# Side-chain replacements in a nanobody against a CHCH domain-containing protein

The target is a CHCH domain-containing protein from Scenedesmaceae.

Target sequence: MPPQQNAAGTNSDRYMRAFASSLAACSAQAQAYGKCLSDRLPEVEKGCCQREFQSLKQCFVKEFKARKRG

Starting nanobody, numbered sequentially along the chain: EVQLVESGGGLVQPGGSLRLSCAASGVIFGPILVGWFRQAPGKGREFVATHLAVLSISRTNYADSVKGRFTISRDNAGNSVYLQMNSLRAEDTAVYYCLFVTLEGLLSGEEYFYWGQGTQVTVSS

Predicted complex (target, then binder):
Amino acid sequence: MPPQQNAAGTNSDRYMRAFASSLAACSAQAQAYGKCLSDRLPEVEKGCCQREFQSLKQCFVKEFKARKRG
Amino acid sequence: EVQLVESGGGLVQPGGSLRLSCAASGVIFGPILVGWFRQAPGKGREFVATHLAVLSISRTNYADSVKGRFTISRDNAGNSVYLQMNSLRAEDTAVYYCLFVTLEGLLSGEEYFYWGQGTQVTVSS
């Protein structure tokens, strides 16, 4: 669980902020995944952008763990 | 848990208009792709309109058959997506489904694709 917050935020608020900032830190990977999904539009489905999703996941998990500790 | 509820379908004459709504409950971490698909009786599901929004990238796409007649939009305040359908034609008759693709499953390594239950649009004289 994330550390205490001085703001009046809930655990949900802290989670959302950590999620958003971690995603922003992985902006290149997030944009690559989004572009891949958009490029597959007529036939978009789970797994069609697996490489891009895995790259984004690897970046995101690293960044999110770092923010949970802070 | 995410639940998608489509509404706004119905019976309309050619040349008429309808506005479809898709309300997502429990979607907290911003869908990166939202869209509309449709399926006519005895046919496969086809793409109608999508909106991609990933950080600074935003992209809207329409099927050629609906371009200029349909407009996808989003409600910034409450996880809803809309499809404004103008100048409707008999060929637009179909069940319309919304799609949300979200990143909430990044930590668990899952891609989350959510489909709605469908709403019938019938264009007939």

All structures and binding effects here are computed, not measured.

## Mutant 1: L55W, I57L, E104V

With L to W at position 55, I to L at 57 and E to V at 104, the modelled interaction gets stronger. In CDR2, the larger W55 keeps target A24 and S27 and reaches L23 and A30, while L57 adds target K35. CDR3 position 104 only grazes target F19 either way. Broader coverage of the helix may help, though no replacement is isolated. This becomes the running best.

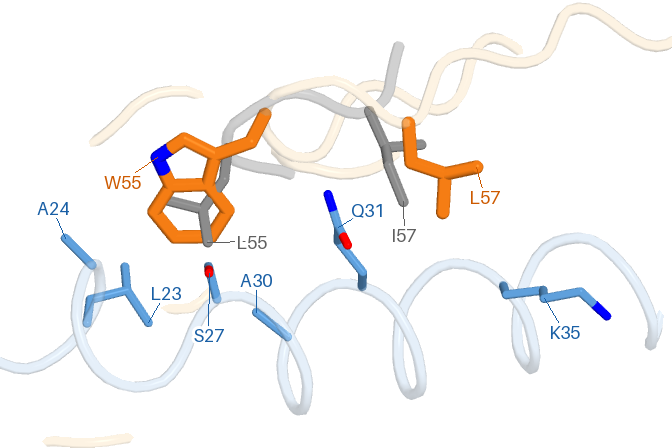
Replacements at 55 and 57 beside target L23, A30 and K35, with old side chains gray, new ones orange and target residues blue. Dashes in these pictures mark polar contacts in a single prediction; the text follows the consensus of the predictions, so the two can differ.

## Mutant 2: F29N, L57I, E111S, F113M

Combining F to N at position 29, L to I at 57, E to S at 111 and F to M at 113 underperforms badly in silico. No reliable pose emerges. Previously, CDR1's F29 covered target M16, F19 and A20, and CDR3's E111 hydrogen-bonded to target Y33 and the G47 backbone. Smaller polar residues probably cannot do either job.

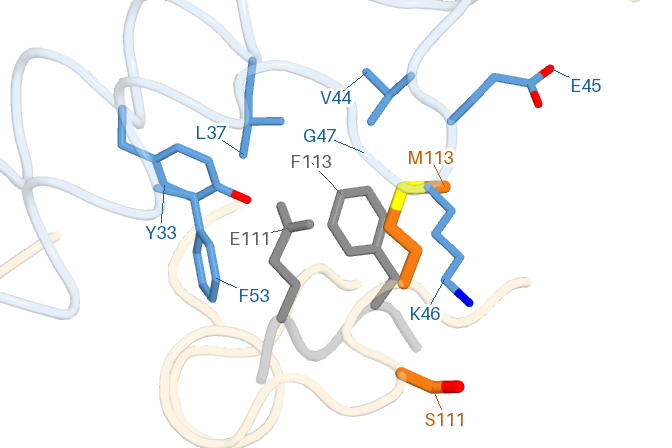
Replacements at 111 and 113 near target Y33, V44 and K46.

## Mutant 3: F29L, T50M, L52E, L103F

F to L at position 29, T to M at 50, L to E at 52 and L to F at 103 make the modelled interaction much weaker. CDR2's M50 and E52 gain target S38, but L29 loses target A20, and CDR3's F103 trades target Y33 for F19 and A30. Partly burying a carboxylate at 52 may cost more than its new hydrogen bond repays.

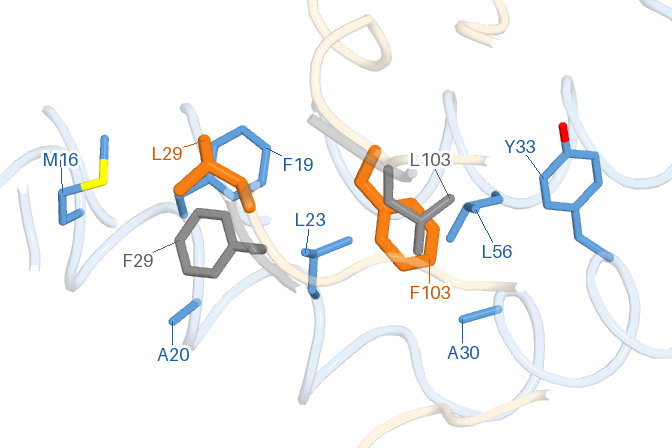
Replacements at 29 and 103 among target F19, L23 and Y33.

## Mutant 4: G30S, W55L, S58R, L107P

The mutant with G to S at position 30, W to L at 55, S to R at 58 and L to P at 107 outperforms the running best in silico. P107 exchanges target Y15 for F64 while keeping F19 and F60, and its ring may stiffen CDR3. L55 gives up target A30, so the tryptophan is dispensable here. Binder positions 30 and 58 make no steady contact. All four replacements carry forward.

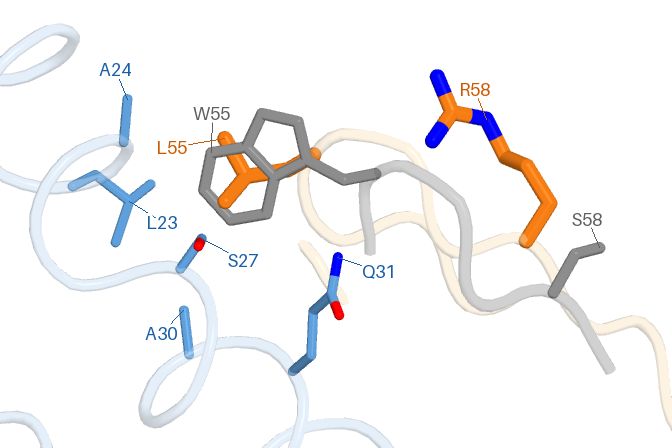
Replacements at 55 and 58, with target L23, A24 and S27.

## Mutant 5: V54G, L103Q, L106K

After V to G at position 54, L to Q at 103 and L to K at 106, the modelled interaction is far weaker, with no dependable pose. Glycine removes the CDR2 side chain that lay on target A30 and Q31. The leucines covered a greasy surface including target L23, Y33, F53, L56 and F60, which probably suits neither an amide nor a charge.

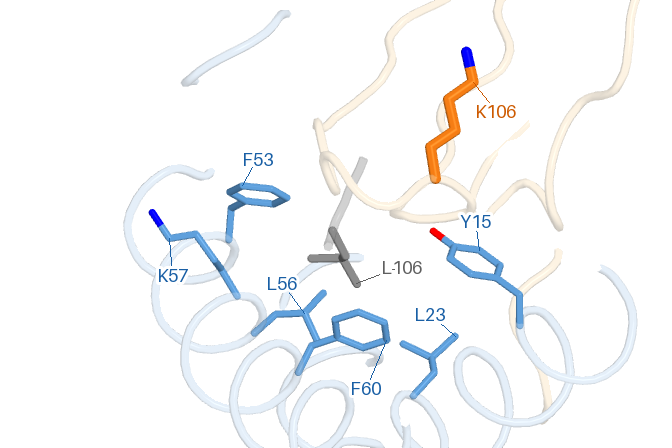
L to K at position 106, overlaid on the earlier pose near target F53, L56 and F60.

## Mutant 6: L99R, L103Y, E111I

Three CDR3 replacements, L to R at position 99, L to Y at 103 and E to I at 111, underperform heavily in silico. The binder cannot be placed confidently. Isoleucine cannot reproduce E111's hydrogen bonds, and tyrosine may crowd the leucine's site. L99 had only brushed target V44.

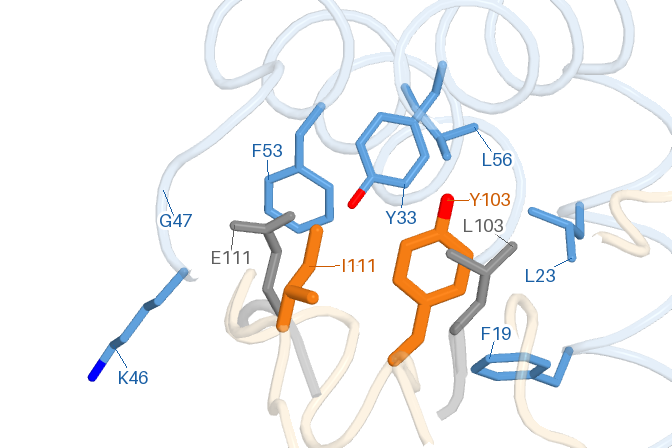
Replacements at 103 and 111, with target L23, Y33 and F53.

## Mutant 7: P31V, S56G, V104Q, S108R

P to V at position 31, S to G at 56, V to Q at 104 and S to R at 108 strengthen the modelled interaction. Their own contacts do not explain it: Q104 still skims target F19, and the others have no steady partner. Binder L55 gains a backbone hydrogen bond to target Q31, perhaps because the neighbouring glycine lets CDR2 adjust. The running best now includes all four.

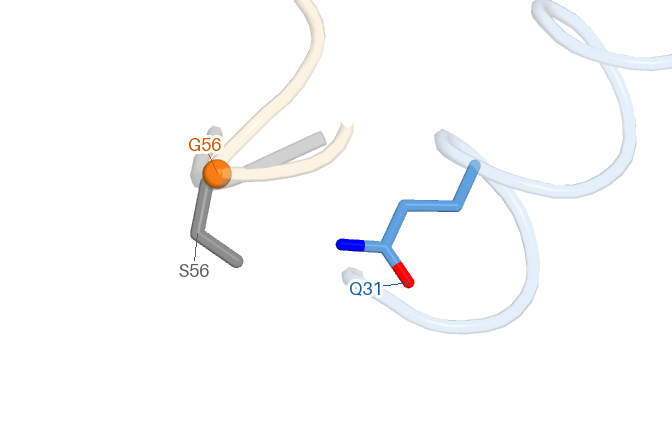
S to G at position 56 beside target Q31.

## Mutant 8: F29I, L57Y, L103P, E111G

With F to I at position 29, L to Y at 57, L to P at 103 and E to G at 111, the modelled interaction weakens sharply and the pose shifts. I29 loses target F19, and Y57 moves from target Q31 to K35. P103 touches only target F60, and G111 holds nothing steadily. Both thus release target Y33, a plausible reason for the shift.

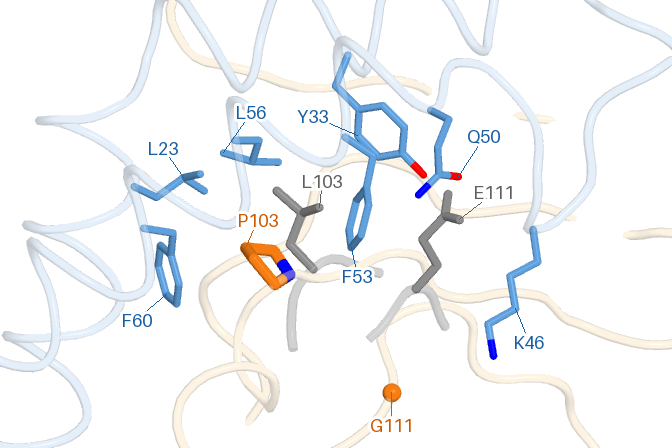
Replacements at 103 and 111, with target Y33, F53 and F60.

## Mutant 9: F29Y, L33I, L55E, L106Y

This mutant carries F to Y at position 29, L to I at 33, L to E at 55 and L to Y at 106, and greatly underperforms in silico. E55 loses the leucine's packing and backbone hydrogen bond, while Y106 leaves target F53, L56 and F60 for F64. Binder R59 also loses its salt bridge to target D39. Extra CDR1 contacts from Y29 and I33 apparently cannot compensate.

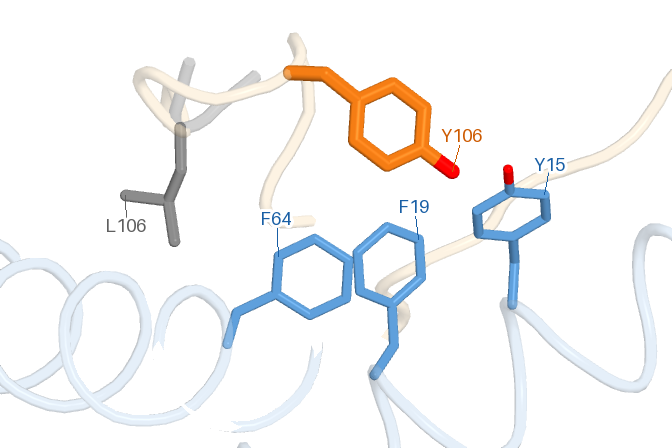
L to Y at position 106 near target Y15, F19 and F64, with the old binder overlaid on the new pose.

## Mutant 10: V54L, P107L, G109S, E111D

V to L at position 54, P to L at 107, G to S at 109 and E to D at 111 leave the modelled interaction much weaker. Aspartate keeps the charge but loses both hydrogen bonds, barely reaching target K46, which suggests that length matters. L54 also loses target Q31, although L107 adds target Y15.

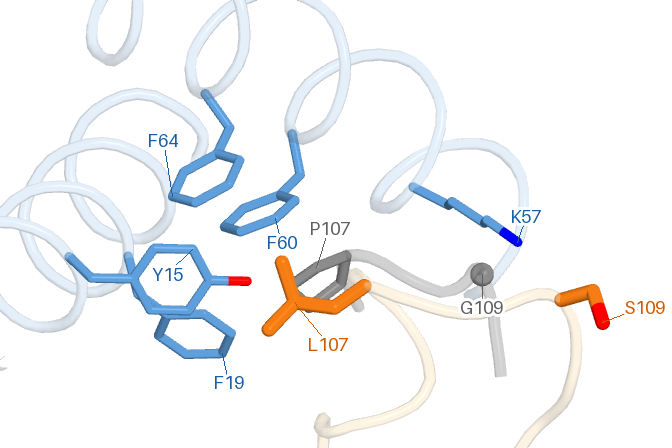
Replacements at 107 and 109 near target Y15, K57 and F60.

## Mutant 11: F29L, L103N, L106I

Together, F to L at position 29, L to N at 103 and L to I at 106 underperform by a wide margin in silico. L29 and I106 retain the existing partners, whereas N103 loses target Y33 and L56 and picks up F19. That makes the polar residue in a hydrophobic site the likeliest culprit.

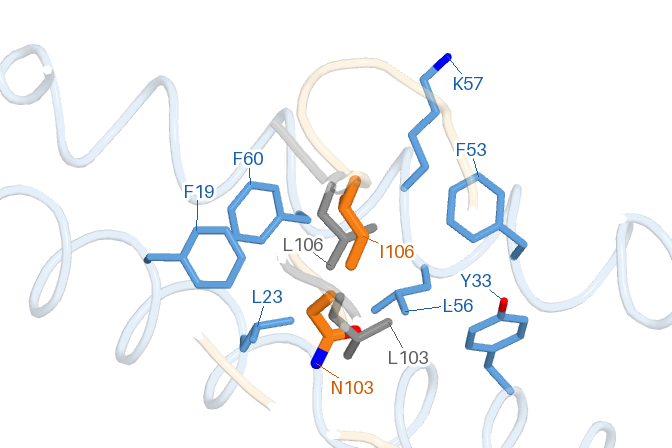
Replacements at 103 and 106 among target L23, Y33 and L56.

## Mutant 12: L33F, V54R, E110K

On changing L to F at position 33, V to R at 54 and E to K at 110, the modelled interaction gets far weaker. R54 loses valine's packing on target A30 and Q31 and its backbone hydrogen bond, probably being too long for that spot. F33 settles against target L37, and position 110 stays peripheral.

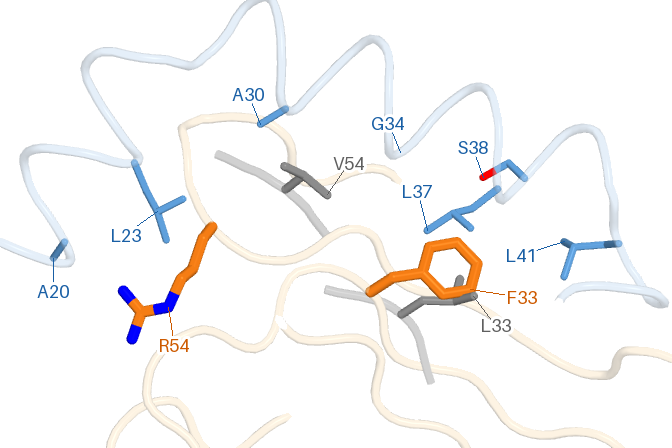
Replacements at 33 and 54, with target L23, A30 and L37.

## Mutant 13: F29V, V54M, L57S, E111N

F to V at position 29, V to M at 54, L to S at 57 and E to N at 111 underperform severely in silico. V29 loses target F19, and both M54 and S57 let go of target Q31. N111 still hydrogen-bonds to target Y33 but misses K46 and G47. The losses span all three loops and may add up.

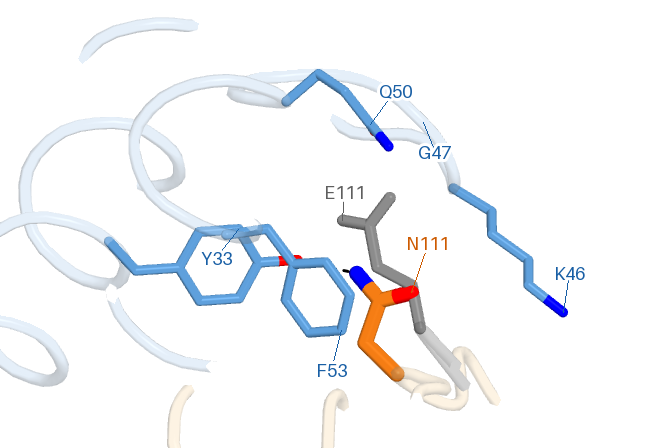
E to N at position 111 beside target Y33, K46 and G47.

## Mutant 14: T50D, L99A, L103N, E110M

With T to D at position 50, L to A at 99, L to N at 103 and E to M at 110, the modelled interaction is much weaker. The binder shifts, D50 loses target L41, and N103 has no steady contact. Making two packing positions more polar probably matters more than altering 99 and 110, whose contacts were marginal.

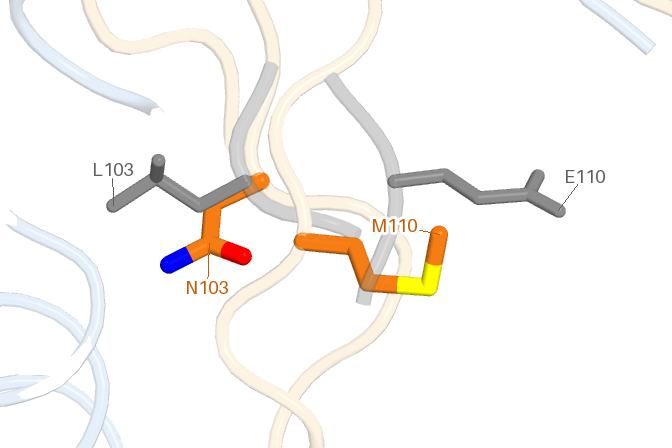
Replacements at 103 and 110, with the old binder overlaid on the new pose.

## Mutant 15: S30T, L99G, F113L

The combination of S to T at position 30, L to G at 99 and F to L at 113 underperforms in silico. T30 rests on target F19, as S30 does in the running best. L113 loses target K46, while G99 and framework F37 lose touch with target V44, suggesting looser packing around this target loop.

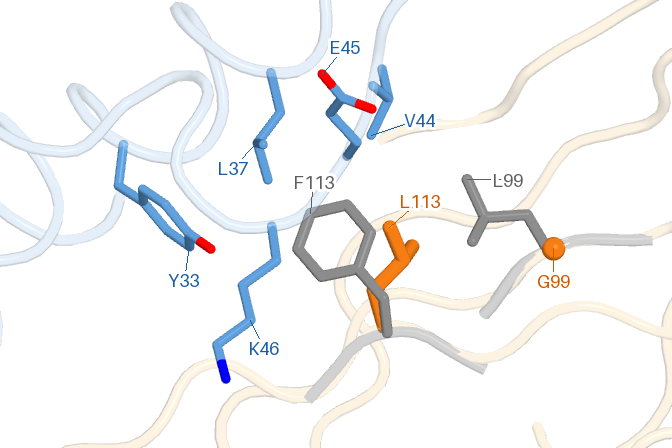
Replacements at 99 and 113 near target V44, E45 and K46.

## Mutant 16: S30D, L55F, G109R

S to D at position 30, L to F at 55 and G to R at 109 weaken the modelled interaction. F55 adds packing on target A24, A30 and Q31, so wider contact alone is insufficient. The new charges may be responsible: D30 moves from target F19 to hydrophobic L23, and R109 lies near target K57.

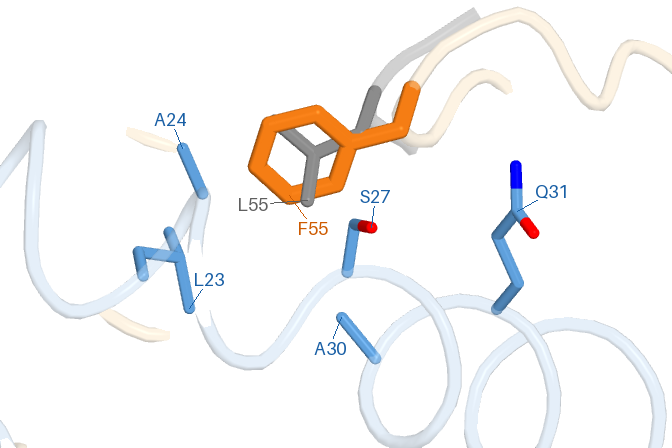
L to F at position 55 against target A24, S27 and Q31.

## Mutant 17: S30A, A53S, P107L

After S to A at position 30, A to S at 53 and P to L at 107, the modelled interaction is essentially unchanged, and the running best stays. Binder A30 keeps target F19, and binder position 53 still has no steady contact. L107 loses target F19 but holds F60 and F64, so proline seems optional.

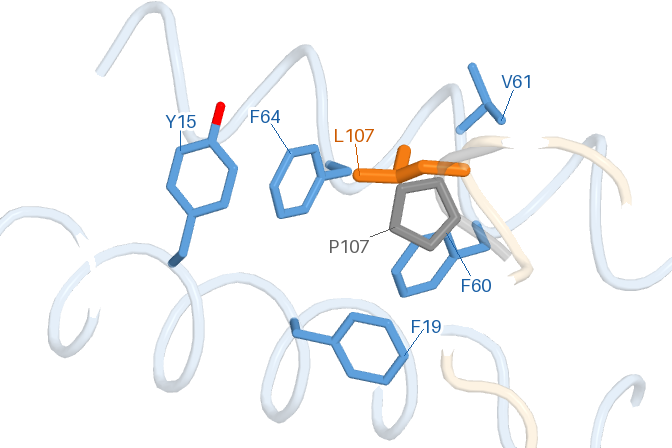
P to L at position 107 among target F19, F60 and F64.

## Mutant 18: L52I, G56P, R59F, G109E

Bringing together L to I at position 52, G to P at 56, R to F at 59 and G to E at 109 makes the modelled interaction far weaker. I52 and F59 touch target S38, but the salt bridge to target D39 is gone. Binder L55 also leaves target L23 and S27, possibly because proline constrains CDR2.

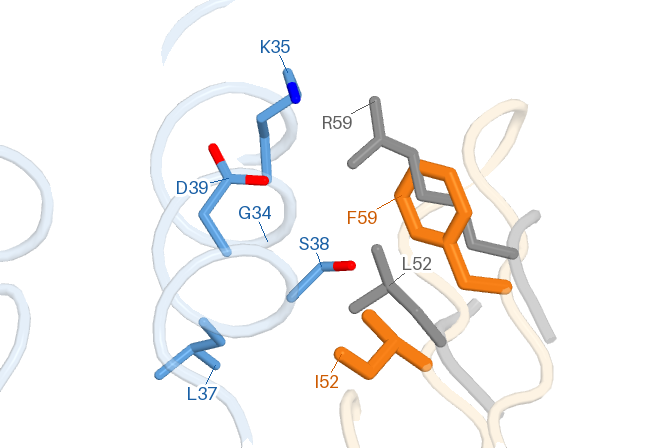
Replacements at 52 and 59 near target G34, S38 and D39.

## Mutant 19: L55I, L57I, L106V, F113L

L to I at positions 55 and 57, L to V at 106 and F to L at 113 underperform in silico. I55 loses target L23, and binder P107 loses target F64. Yet I57, V106 and L113 keep or extend the earlier contacts, so the explanation is incomplete.

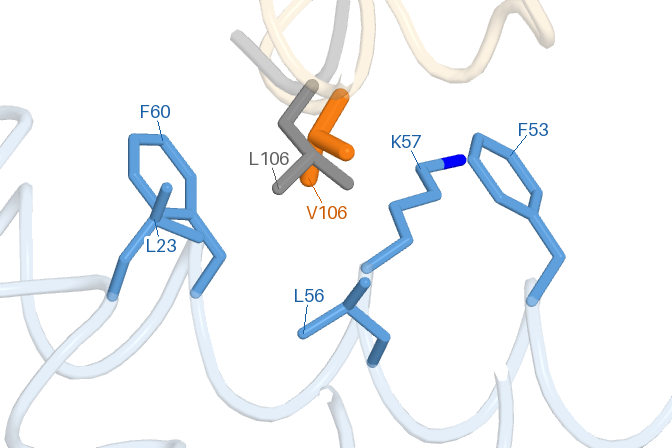
L to V at position 106 beside target F53, L56 and F60.

## The overall best and what the target wants

Mutant 7 is the overall best, far outperforming the start in silico with a confidently predicted interface. It accumulates the replacements of mutants 1, 4 and 7, with position 55 back at leucine and 104 ending as glutamine.

Final sequence: EVQLVESGGGLVQPGGSLRLSCAASGVIFSVILVGWFRQAPGKGREFVATHLAVLGLRRTNYADSVKGRFTISRDNAGNSVYLQMNSLRAEDTAVYYCLFVTLQGLPRGEEYFYWGQGTQVTVSS

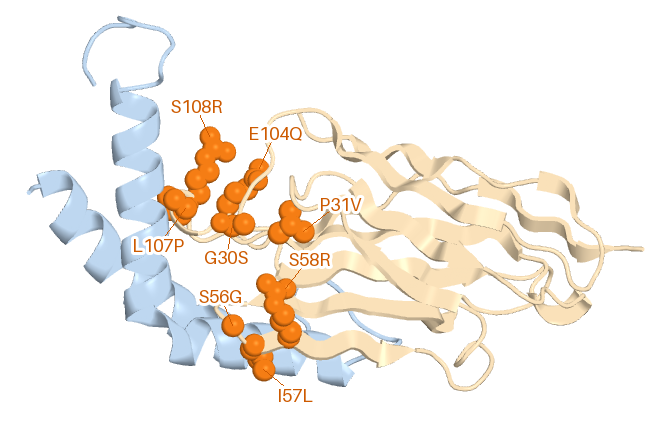
The final complex, with the target pale blue, the binder pale orange and side chains that differ from the start as orange spheres.

Because replacements always come in groups, preferences at single positions are inferences. In CDR3, the predictions favor leucine at 103 against target L23, Y33 and L56, and at 106 against target F53, L56 and F60. Proline or leucine serves at 107. They favor glutamate at 111, long enough to bridge target Y33 and the G47 backbone, and phenylalanine at 113 on target V44 to K46.

Elsewhere, they favor binder F29 on target M16 and F19, a compact V54 on target A30 and Q31, leucine at 55 followed by glycine, and R59 paired with target D39. Framework F37 and F47, never varied, cover target L41 and P42.

The predictions argue against polar or charged residues at the hydrophobic positions, aromatic bulk at 103 or 106, and any shortening of E111. Even conservative swaps at these sites deserve caution, since every predicted gain comes with binder positions 29, 54, 103, 106, 111 and 113 left intact.